# Mutating a nanobody against a Post-SET domain-containing protein

The target was a Post-SET domain-containing protein from unclassified Lavidaviridae, possibly just one domain of it.

Target sequence: MRLVDVKPSTSKGKKYMAKFCECDGESKCKGKLVHFGLAGSQTYLDHHDKVKRENYLKRHAKNENWNNPMSRGALSKWLLWGNSTSLNENIKEFKRKFDC

Starting nanobody, numbered sequentially: QVQLQESGGGLVQAGDSLRLSCAASGRTSSIFGMGWFRQAPGKEREFVAASDVSIRYADSVKGRFTISRNNAKNTVYLQMNSLKPEDTAVYYCVARVIIGYDDPDTETWENYWGQGTQVTVSS

Predicted complex (target, then binder):
């Protein structure tokens, strides 16, 4: 699977949705649409606070699989609480790590 | 399950405009997005525009083409302005359809295709 797009979610209570395609060309694409993030919440993208980021990662590391790119926990960790406060930079890093 | 019918193609001159339409029928409640691809003779089908998670355009048509939707009619439109001979192709409507769920937050989807409408732009 490859990450194609990330936009505001159409699902109640969710902040974003991530569109994944199979690694075939876009014309044969089928895939997954994953809704993630809590609507109305603040993330590292918003507050830029490294201490809050560290606390978030500590709370979530034990009970989430951050190596499954299509999991809600992984998408939140890498995109919303990632190494950068820029969503676009975090998407680039995510694609390098997980895209086929 | 989902059937798509394109219309609005034809023969025009360079610099002209055309408006393509695509109506969806069948299980239209499962459609989360619609868009357009095109295929010129001897070439692979290529992306033109989509309105699904976001509105996106191929670089070659940005600023000239506009995609829009009427969700009540399950119809997508492609307004094509400033047409060029290189826009000559069969234009295919695509619907992106939810076909199942892994869990409440993860949906499985596939493309469904129309039969295409010919657009020919003469110089």
């Amino acid at each position: 699977m490859r990450l194609v797009d990330v936009k505001p979610s159409t699902s109640k209570g969710k902040k974003y949705m991530a569109k994944f395609c199979e690694c075939d060309g876009e014309s044969k694409c089928k895939g997954k649409l994953v809704h993630f993030g809590l609507a109305g919440s603040q993330t590292y993208l918003d507050h830029h606070d490294k201490v809050k980021r560290e606390n978030y990662l500590k709370r979530h590391a034990k009970n989430e699989n951050w190596n499954n790119p299509m999991s809600r926990g992984a998408l939140s960790k890498w995109l919303l609480w990632g190494n950068s406060t820029s969503l676009n930079e975090n998407i680039k890093e995510f694609k390098r790590k997980f895209d086929c | 399950q989902v059937q798509l019918q394109e219309s609005g193609g034809g023969l025009v001159q360079a610099g002209d405009s055309l408006r393509l339409s695509c109506a969806a029928s069948g299980r239209t409640s499962s459609i989360f997005g619609m868009g357009w691809f095109r295929q010129a003779p001897g070439k692979e089908r290529e992306f033109v525009a989509a309105s699904d998670v976001s509105i996106r355009y191929a670089d070659s048509v940005k600023g000239r083409f506009t995609i829009s939707r009427n969700n009540a009619k399950n119809t997508v439109y492609l307004q094509m302005n400033s047409l060029k001979p290189e826009d000559t192709a069969v234009y295919y409507c695509v619907a992106r359809v939810i076909i199942g769920y892994d869990d409440p937050d993860t949906e499985t989807w596939e493309n469904y295709w129309g039969q295409g409408t010919q657009v020919t732009v003469s110089s």

None of these binders was made or tested, so all structures and binding effects are predictions.

## CDR3 and the target strand around L33

Round 1 made the mutation E107Q in CDR3, and predicted binding improved. The starting nanobody could not be placed reliably on the target. Now Q107 lay against the target's L33, formed a backbone hydrogen bond with it, and hydrogen-bonded to the target's H35. Glutamine is about the size of glutamate, but is neutral and can donate hydrogen bonds, which may suit this spot. This design became the template.

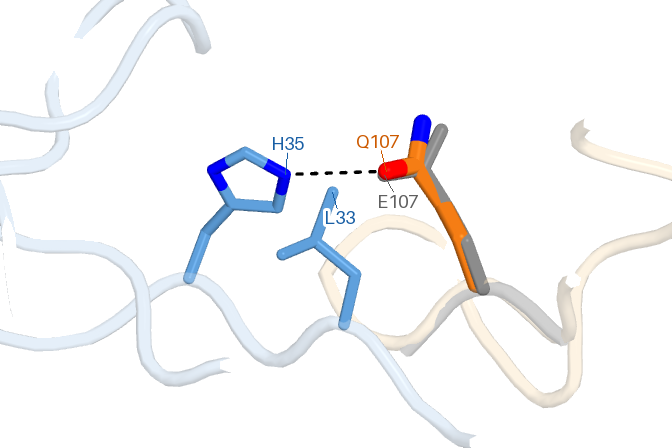
E107Q beside target L33 and H35, with the old side chain gray, the new one orange and target residues blue. Here and below, any dashes link polar atoms that lie close in one sampled model; some don't hold up in repeat predictions, and the text doesn't count them.

In round 2, R96E+E110M, also in CDR3, brought a large increase in predicted affinity. R96 had formed a salt bridge with target E26, but sat close to the like-charged K19. E96 paired with that lysine instead, plausibly turning repulsion into attraction. M110 kept its predecessor's contact with target K30, though not with C29. Elsewhere, the binder's D52 switched from K19 to K7, its F32 reached K19, its W109 reached C29, and its F37 left E26 and S27. Both mutations entered the template, with their separate contributions unknown.

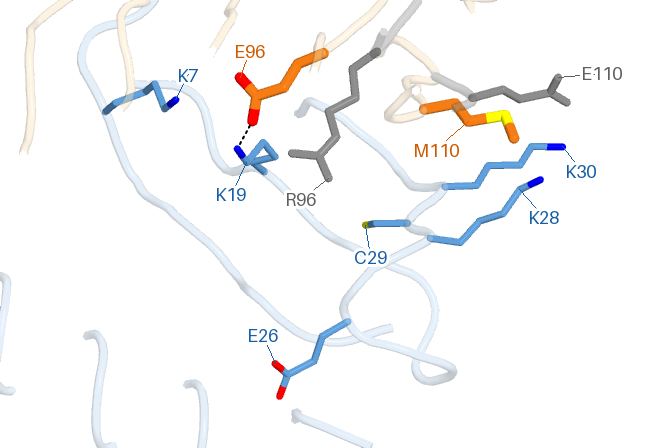
R96E+E110M with target K7, K19, E26, C29 and K30.

Round 3 tried D105M+Q107W+W109S, and computed binding went down sharply. The variant had no dependable docked position. In the template, D105 formed a salt bridge with target R72, Q107 bonded to H35, and W109 nestled among K19, C21, C29 and G31 through L33. Losing any of these could have mattered. The template was kept.

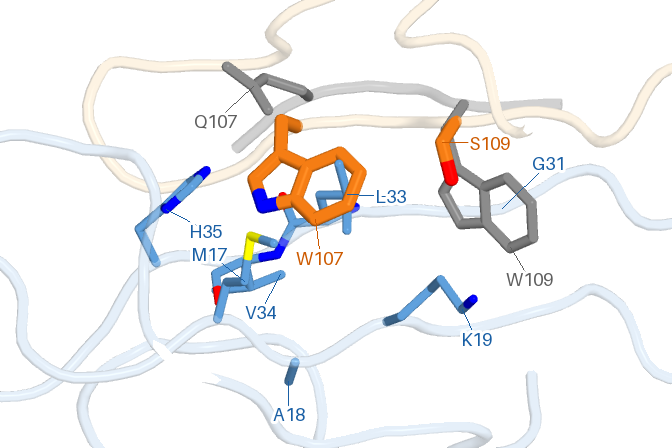
Q107W+W109S overlaid on the earlier pose, near target K19, G31, L33 and H35.

Q107L+W109F, in round 4, ranked worse and was dropped. Both residues kept their backbone pairing with the target, but leucine could not hydrogen-bond to H35. Phenylalanine, smaller than tryptophan and lacking its ring NH, lost contact with target C21 and hydrogen bonds to the backbone of F20 and K32. The binder's N111 and W113 also lost their bonds to target S27.

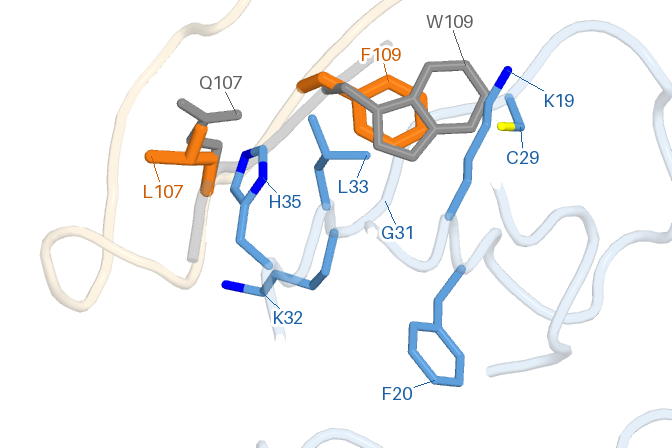
Q107L+W109F with target K19, F20, C29 and G31 through L33, plus H35.

Round 5 tested Q107P alone, which was computed to be strongly unfavorable. Proline rested against target L33 and retained a backbone bond to it, but the bond to H35 disappeared. The binder's D105 also packed less against R72, and N111 lost its bond to S27. The missing amide and a stiffer loop may both have contributed, and Q107 stayed.

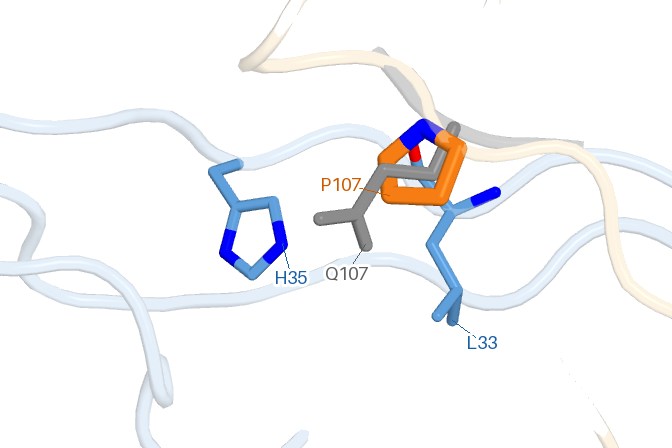
Q107P next to target L33 and H35.

## Side chains around the target's K19

With F32E+I98W in round 6, predicted binding was greatly reduced, and the pair was discarded. The binder's F32, in CDR1, had covered target K19 and L33, while I98 in CDR3 only grazed L33. The variant's placement was too uncertain to read contacts from. A charge beside leucine, or crowding by tryptophan, could explain the drop.

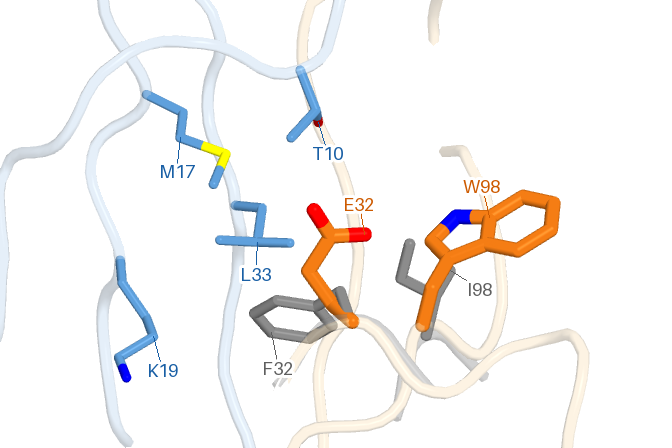
F32E+I98W superimposed on the earlier pose, with target T10, M17, K19 and L33.

Round 7 combined D105L+W109H and ranked far worse, leaving the template unchanged. Again, no reliable complex emerged. Leucine cannot replace aspartate's charge pairing with target R72, and histidine offers much less surface than tryptophan to the patch around K19 and C21. Either could have been responsible.

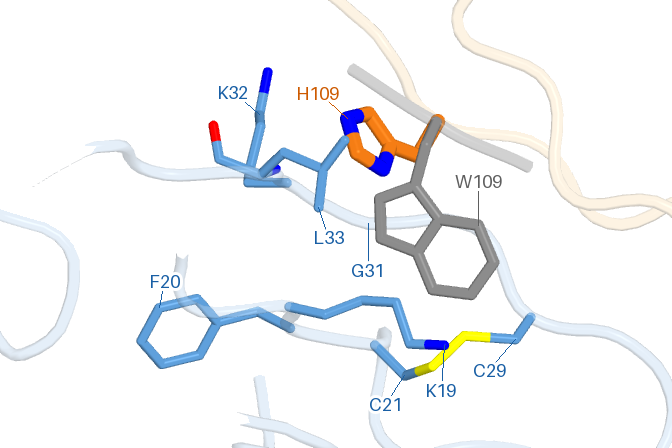
W109H laid onto the earlier pose, among target K19 through C21, C29 and G31 through L33.

## CDR2 and the target's K7 and P8

Predicted affinity increased with S54T+R56S in round 8. Neither original CDR2 residue had touched the target consistently. T54 now hydrogen-bonded to target K7 and leaned against P8, while S56 brushed K7. Threonine adds a methyl group while keeping a hydroxyl, and removing arginine may have eased the approach to a lysine. Both mutations were carried forward.

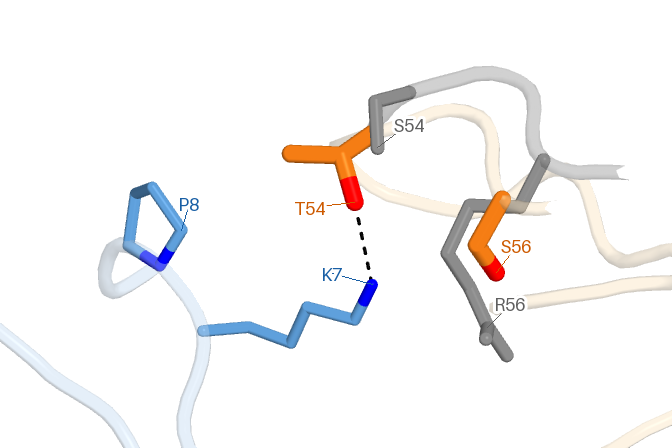
S54T+R56S near target K7 and P8.

Round 9 introduced S30G+V53T+T108I, and computed binding went down. The binder's position 30 stayed out of regular contact. V53 had rested on target P8, whereas T53 only skimmed K7, T10 and M17. In CDR3, isoleucine lacked the hydroxyl with which T108 had bonded to target K32, and merely grazed G31. The binder's T54 also lost its bond to K7. The set was not adopted.

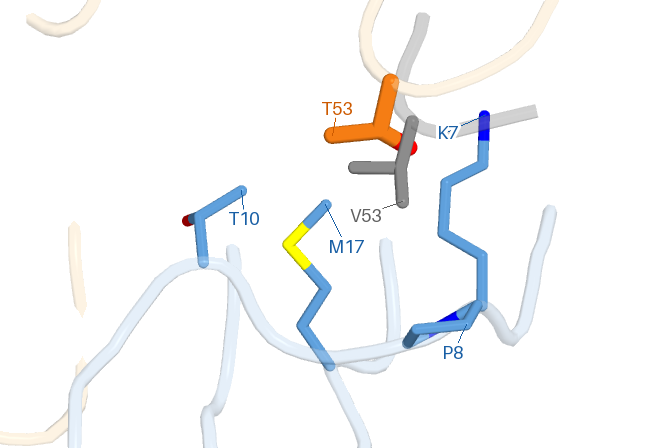
V53T with target K7, P8, T10 and M17.

Round 10 made S30G+V53T+P104E, and computed binding went up. This time T53 both rested on target P8 and hydrogen-bonded to its backbone, and the binder's D102 settled against K32. G30 and E104 had no lasting target contacts, although P104 had brushed S11. The contrast with round 9 suggests that T108I was costly, P104E helped indirectly, or both. All three mutations joined the template.

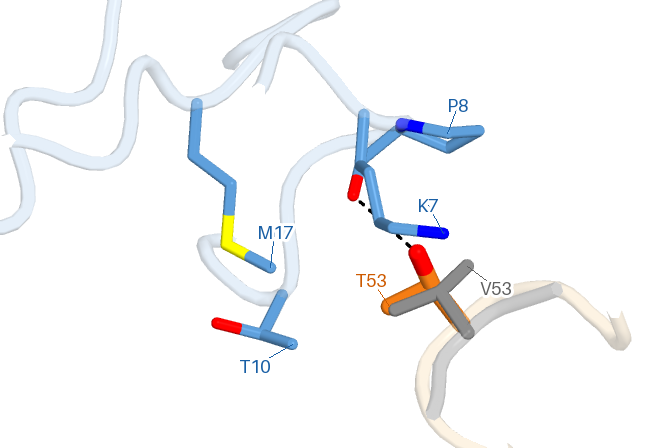
V53T alongside target K7, P8, T10 and M17.

## The CDR3 face from the target's K14 to R72

S56L+E96L+D105N, in round 11, was computed to be highly unfavorable and was set aside. L96 still touched target K19 but could not form a salt bridge. N105 kept the backbone bond to H35 and contact with R72, yet lost the salt bridges D105 had made with K14 and R72. L56 gave up a faint contact with K7. With so much of the geometry preserved, the lost negative charges were the likeliest cause.

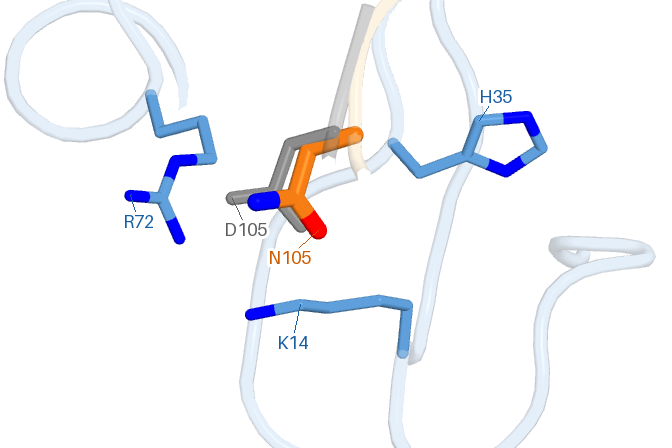
D105N with target K14, H35 and R72.

In round 12, I99L+T106F lowered predicted affinity substantially, so the template stood. L99 lost a marginal contact with target K30. F106 kept threonine's contact with K32 and also reached M70, but the neighboring D105 lost its links to K14 and H35, and D102 packed less against K32. The larger ring may have gained surface at the cost of displacing the loop.

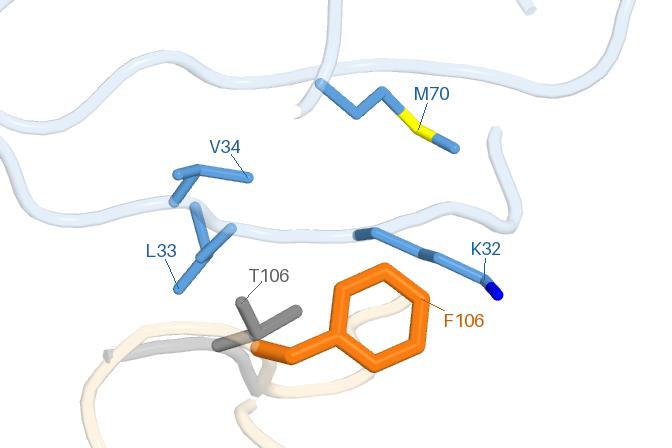
T106F near target K32, L33, V34 and M70.

Round 13 tried Q107F+W109I+M110I, which ranked much worse and was not kept. The variant could not be positioned with any certainty. It lacked both the amide that bonded to target H35 and the broad ring that spanned K19 and C21, so these hydrophobic replacements probably fitted poorly, though their individual effects were unresolved.

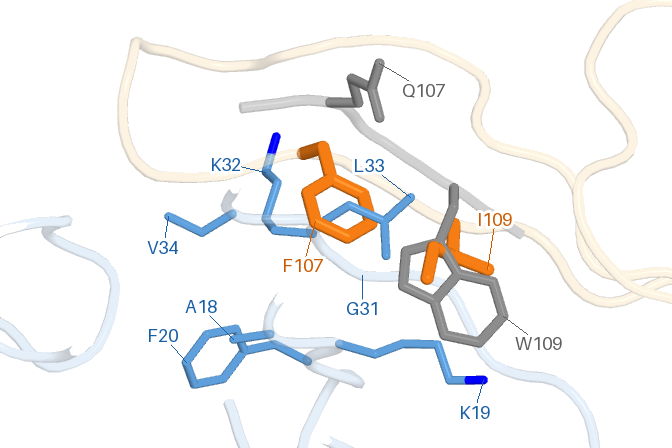
Q107F+W109I overlaid on the earlier pose, with target K19, F20 and G31 through V34.

Predicted binding was heavily reduced by D52W+Q107W in round 14. W52 touched target K7, M17 and L33, but gave up aspartate's salt bridge to K7. W107 lay against S11, L33 and H35 without glutamine's hydrogen bond to H35. The binder's T53 and T54 both came away from P8, suggesting that the added bulk pushed CDR2 out of place. Neither mutation was retained.

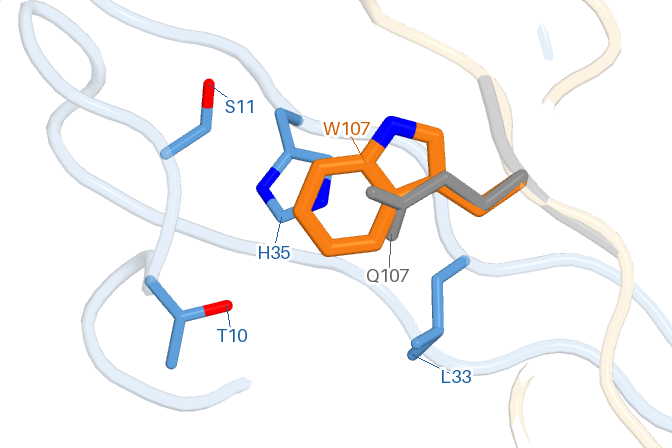
Q107W with target T10, S11, L33 and H35.

## The end of CDR3 and the target's S27 to K32

Round 15 made the single mutation M110D, and predicted affinity decreased. Aspartate still touched target K30, but formed no salt bridge with it. The binder's N111 lost its packing against K28 and backbone pairing with C29, and T54 lost its bond to K7. Methionine, which stayed, may be better suited to lying along lysine's hydrocarbon stem.

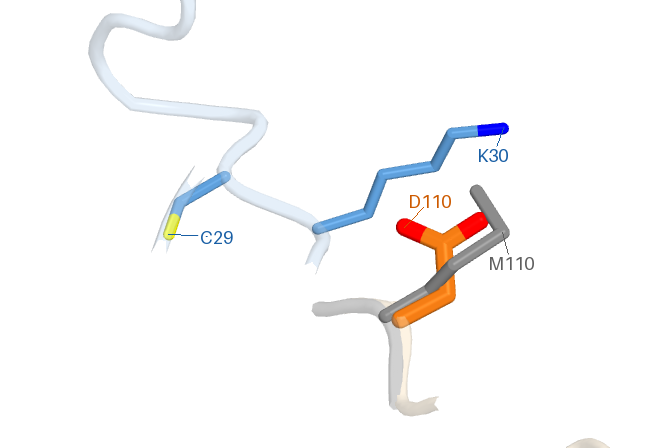
M110D beside target C29 and K30.

F32L+T54S+N111S ranked far worse in round 16 and was dropped. Each smaller side chain reached less of the target. L32 kept L33 but lost K19, and S54 lost both K7 and P8. S111 remained bonded to C29, but lost asparagine's bond to S27 and its packing against K28 and C29. The binder's T53 also left P8. The cost may have been spread across all three CDRs.

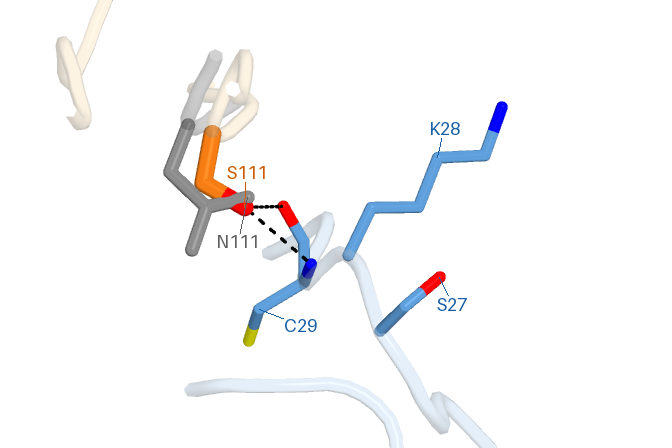
N111S with target S27, K28 and C29.

In round 17, T106V+M110E was computed to be unfavorable and was not adopted. V106 and E110 still touched target K32 and K30, respectively, so their own contacts did not explain the result. The binder's D105, however, lost its salt bridge to K14, backbone bond to H35 and packing against R72. That echoed round 12 and hinted that T106 helps position its neighbor.

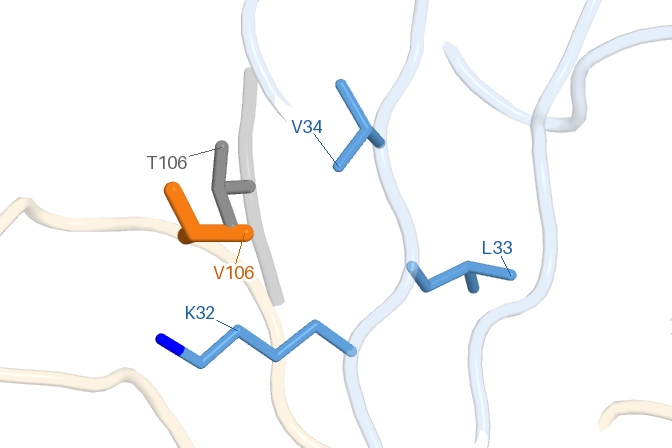
T106V near target K32, L33 and V34.

## The whole interface

The best design came from round 10. It carried S30G+V53T+S54T+R56S+R96E+P104E+E107Q+E110M, ranked far better than the start, and had a confidently predicted interface.

Final sequence: QVQLQESGGGLVQAGDSLRLSCAASGRTSGIFGMGWFRQAPGKEREFVAASDTTISYADSVKGRFTISRNNAKNTVYLQMNSLKPEDTAVYYCVAEVIIGYDDEDTQTWMNYWGQGTQVTVSS

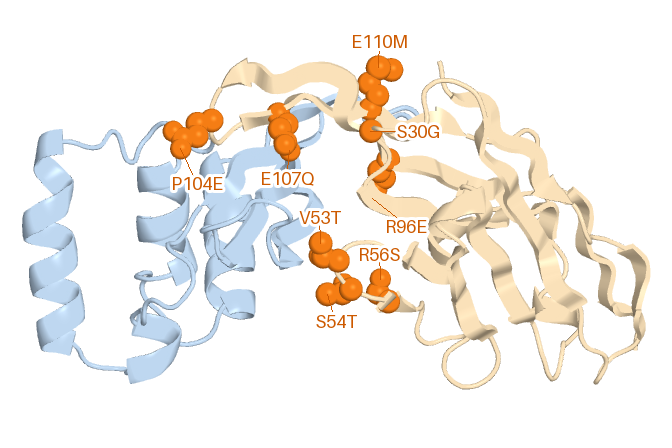
The final complex, with the target pale blue, the binder pale orange and side chains that differ from the start as orange spheres.

The predictions favor a CDR3 that pairs its backbone with the target's C29 to H35 stretch. Along it, they favor glutamine at binder position 107 to bond with H35, tryptophan at 109 to fill the patch around K19 and C21, methionine at 110 against K30, and asparagine at 111 to reach S27 through C29. Small polar threonines at 106 and 108 suit target K32, and the binder's F32 supplies an aromatic ring against K19 and L33.

They also favor acids placed to meet the target's basic residues: the binder's D52 with K7, E96 with K19, D102 with K32, and D105 with K14 and R72. In CDR2, threonines at 53 and 54 offer both hydrogen bonding and packing around target K7 and P8.

The predictions argue against an acid or other shortcut to charge pairing at 110, and against proline at 107. Although the evidence came from combined mutations, they also discourage shrinking W109, neutralizing the paired acids, and trading well-placed polar side chains for bulky hydrophobic ones.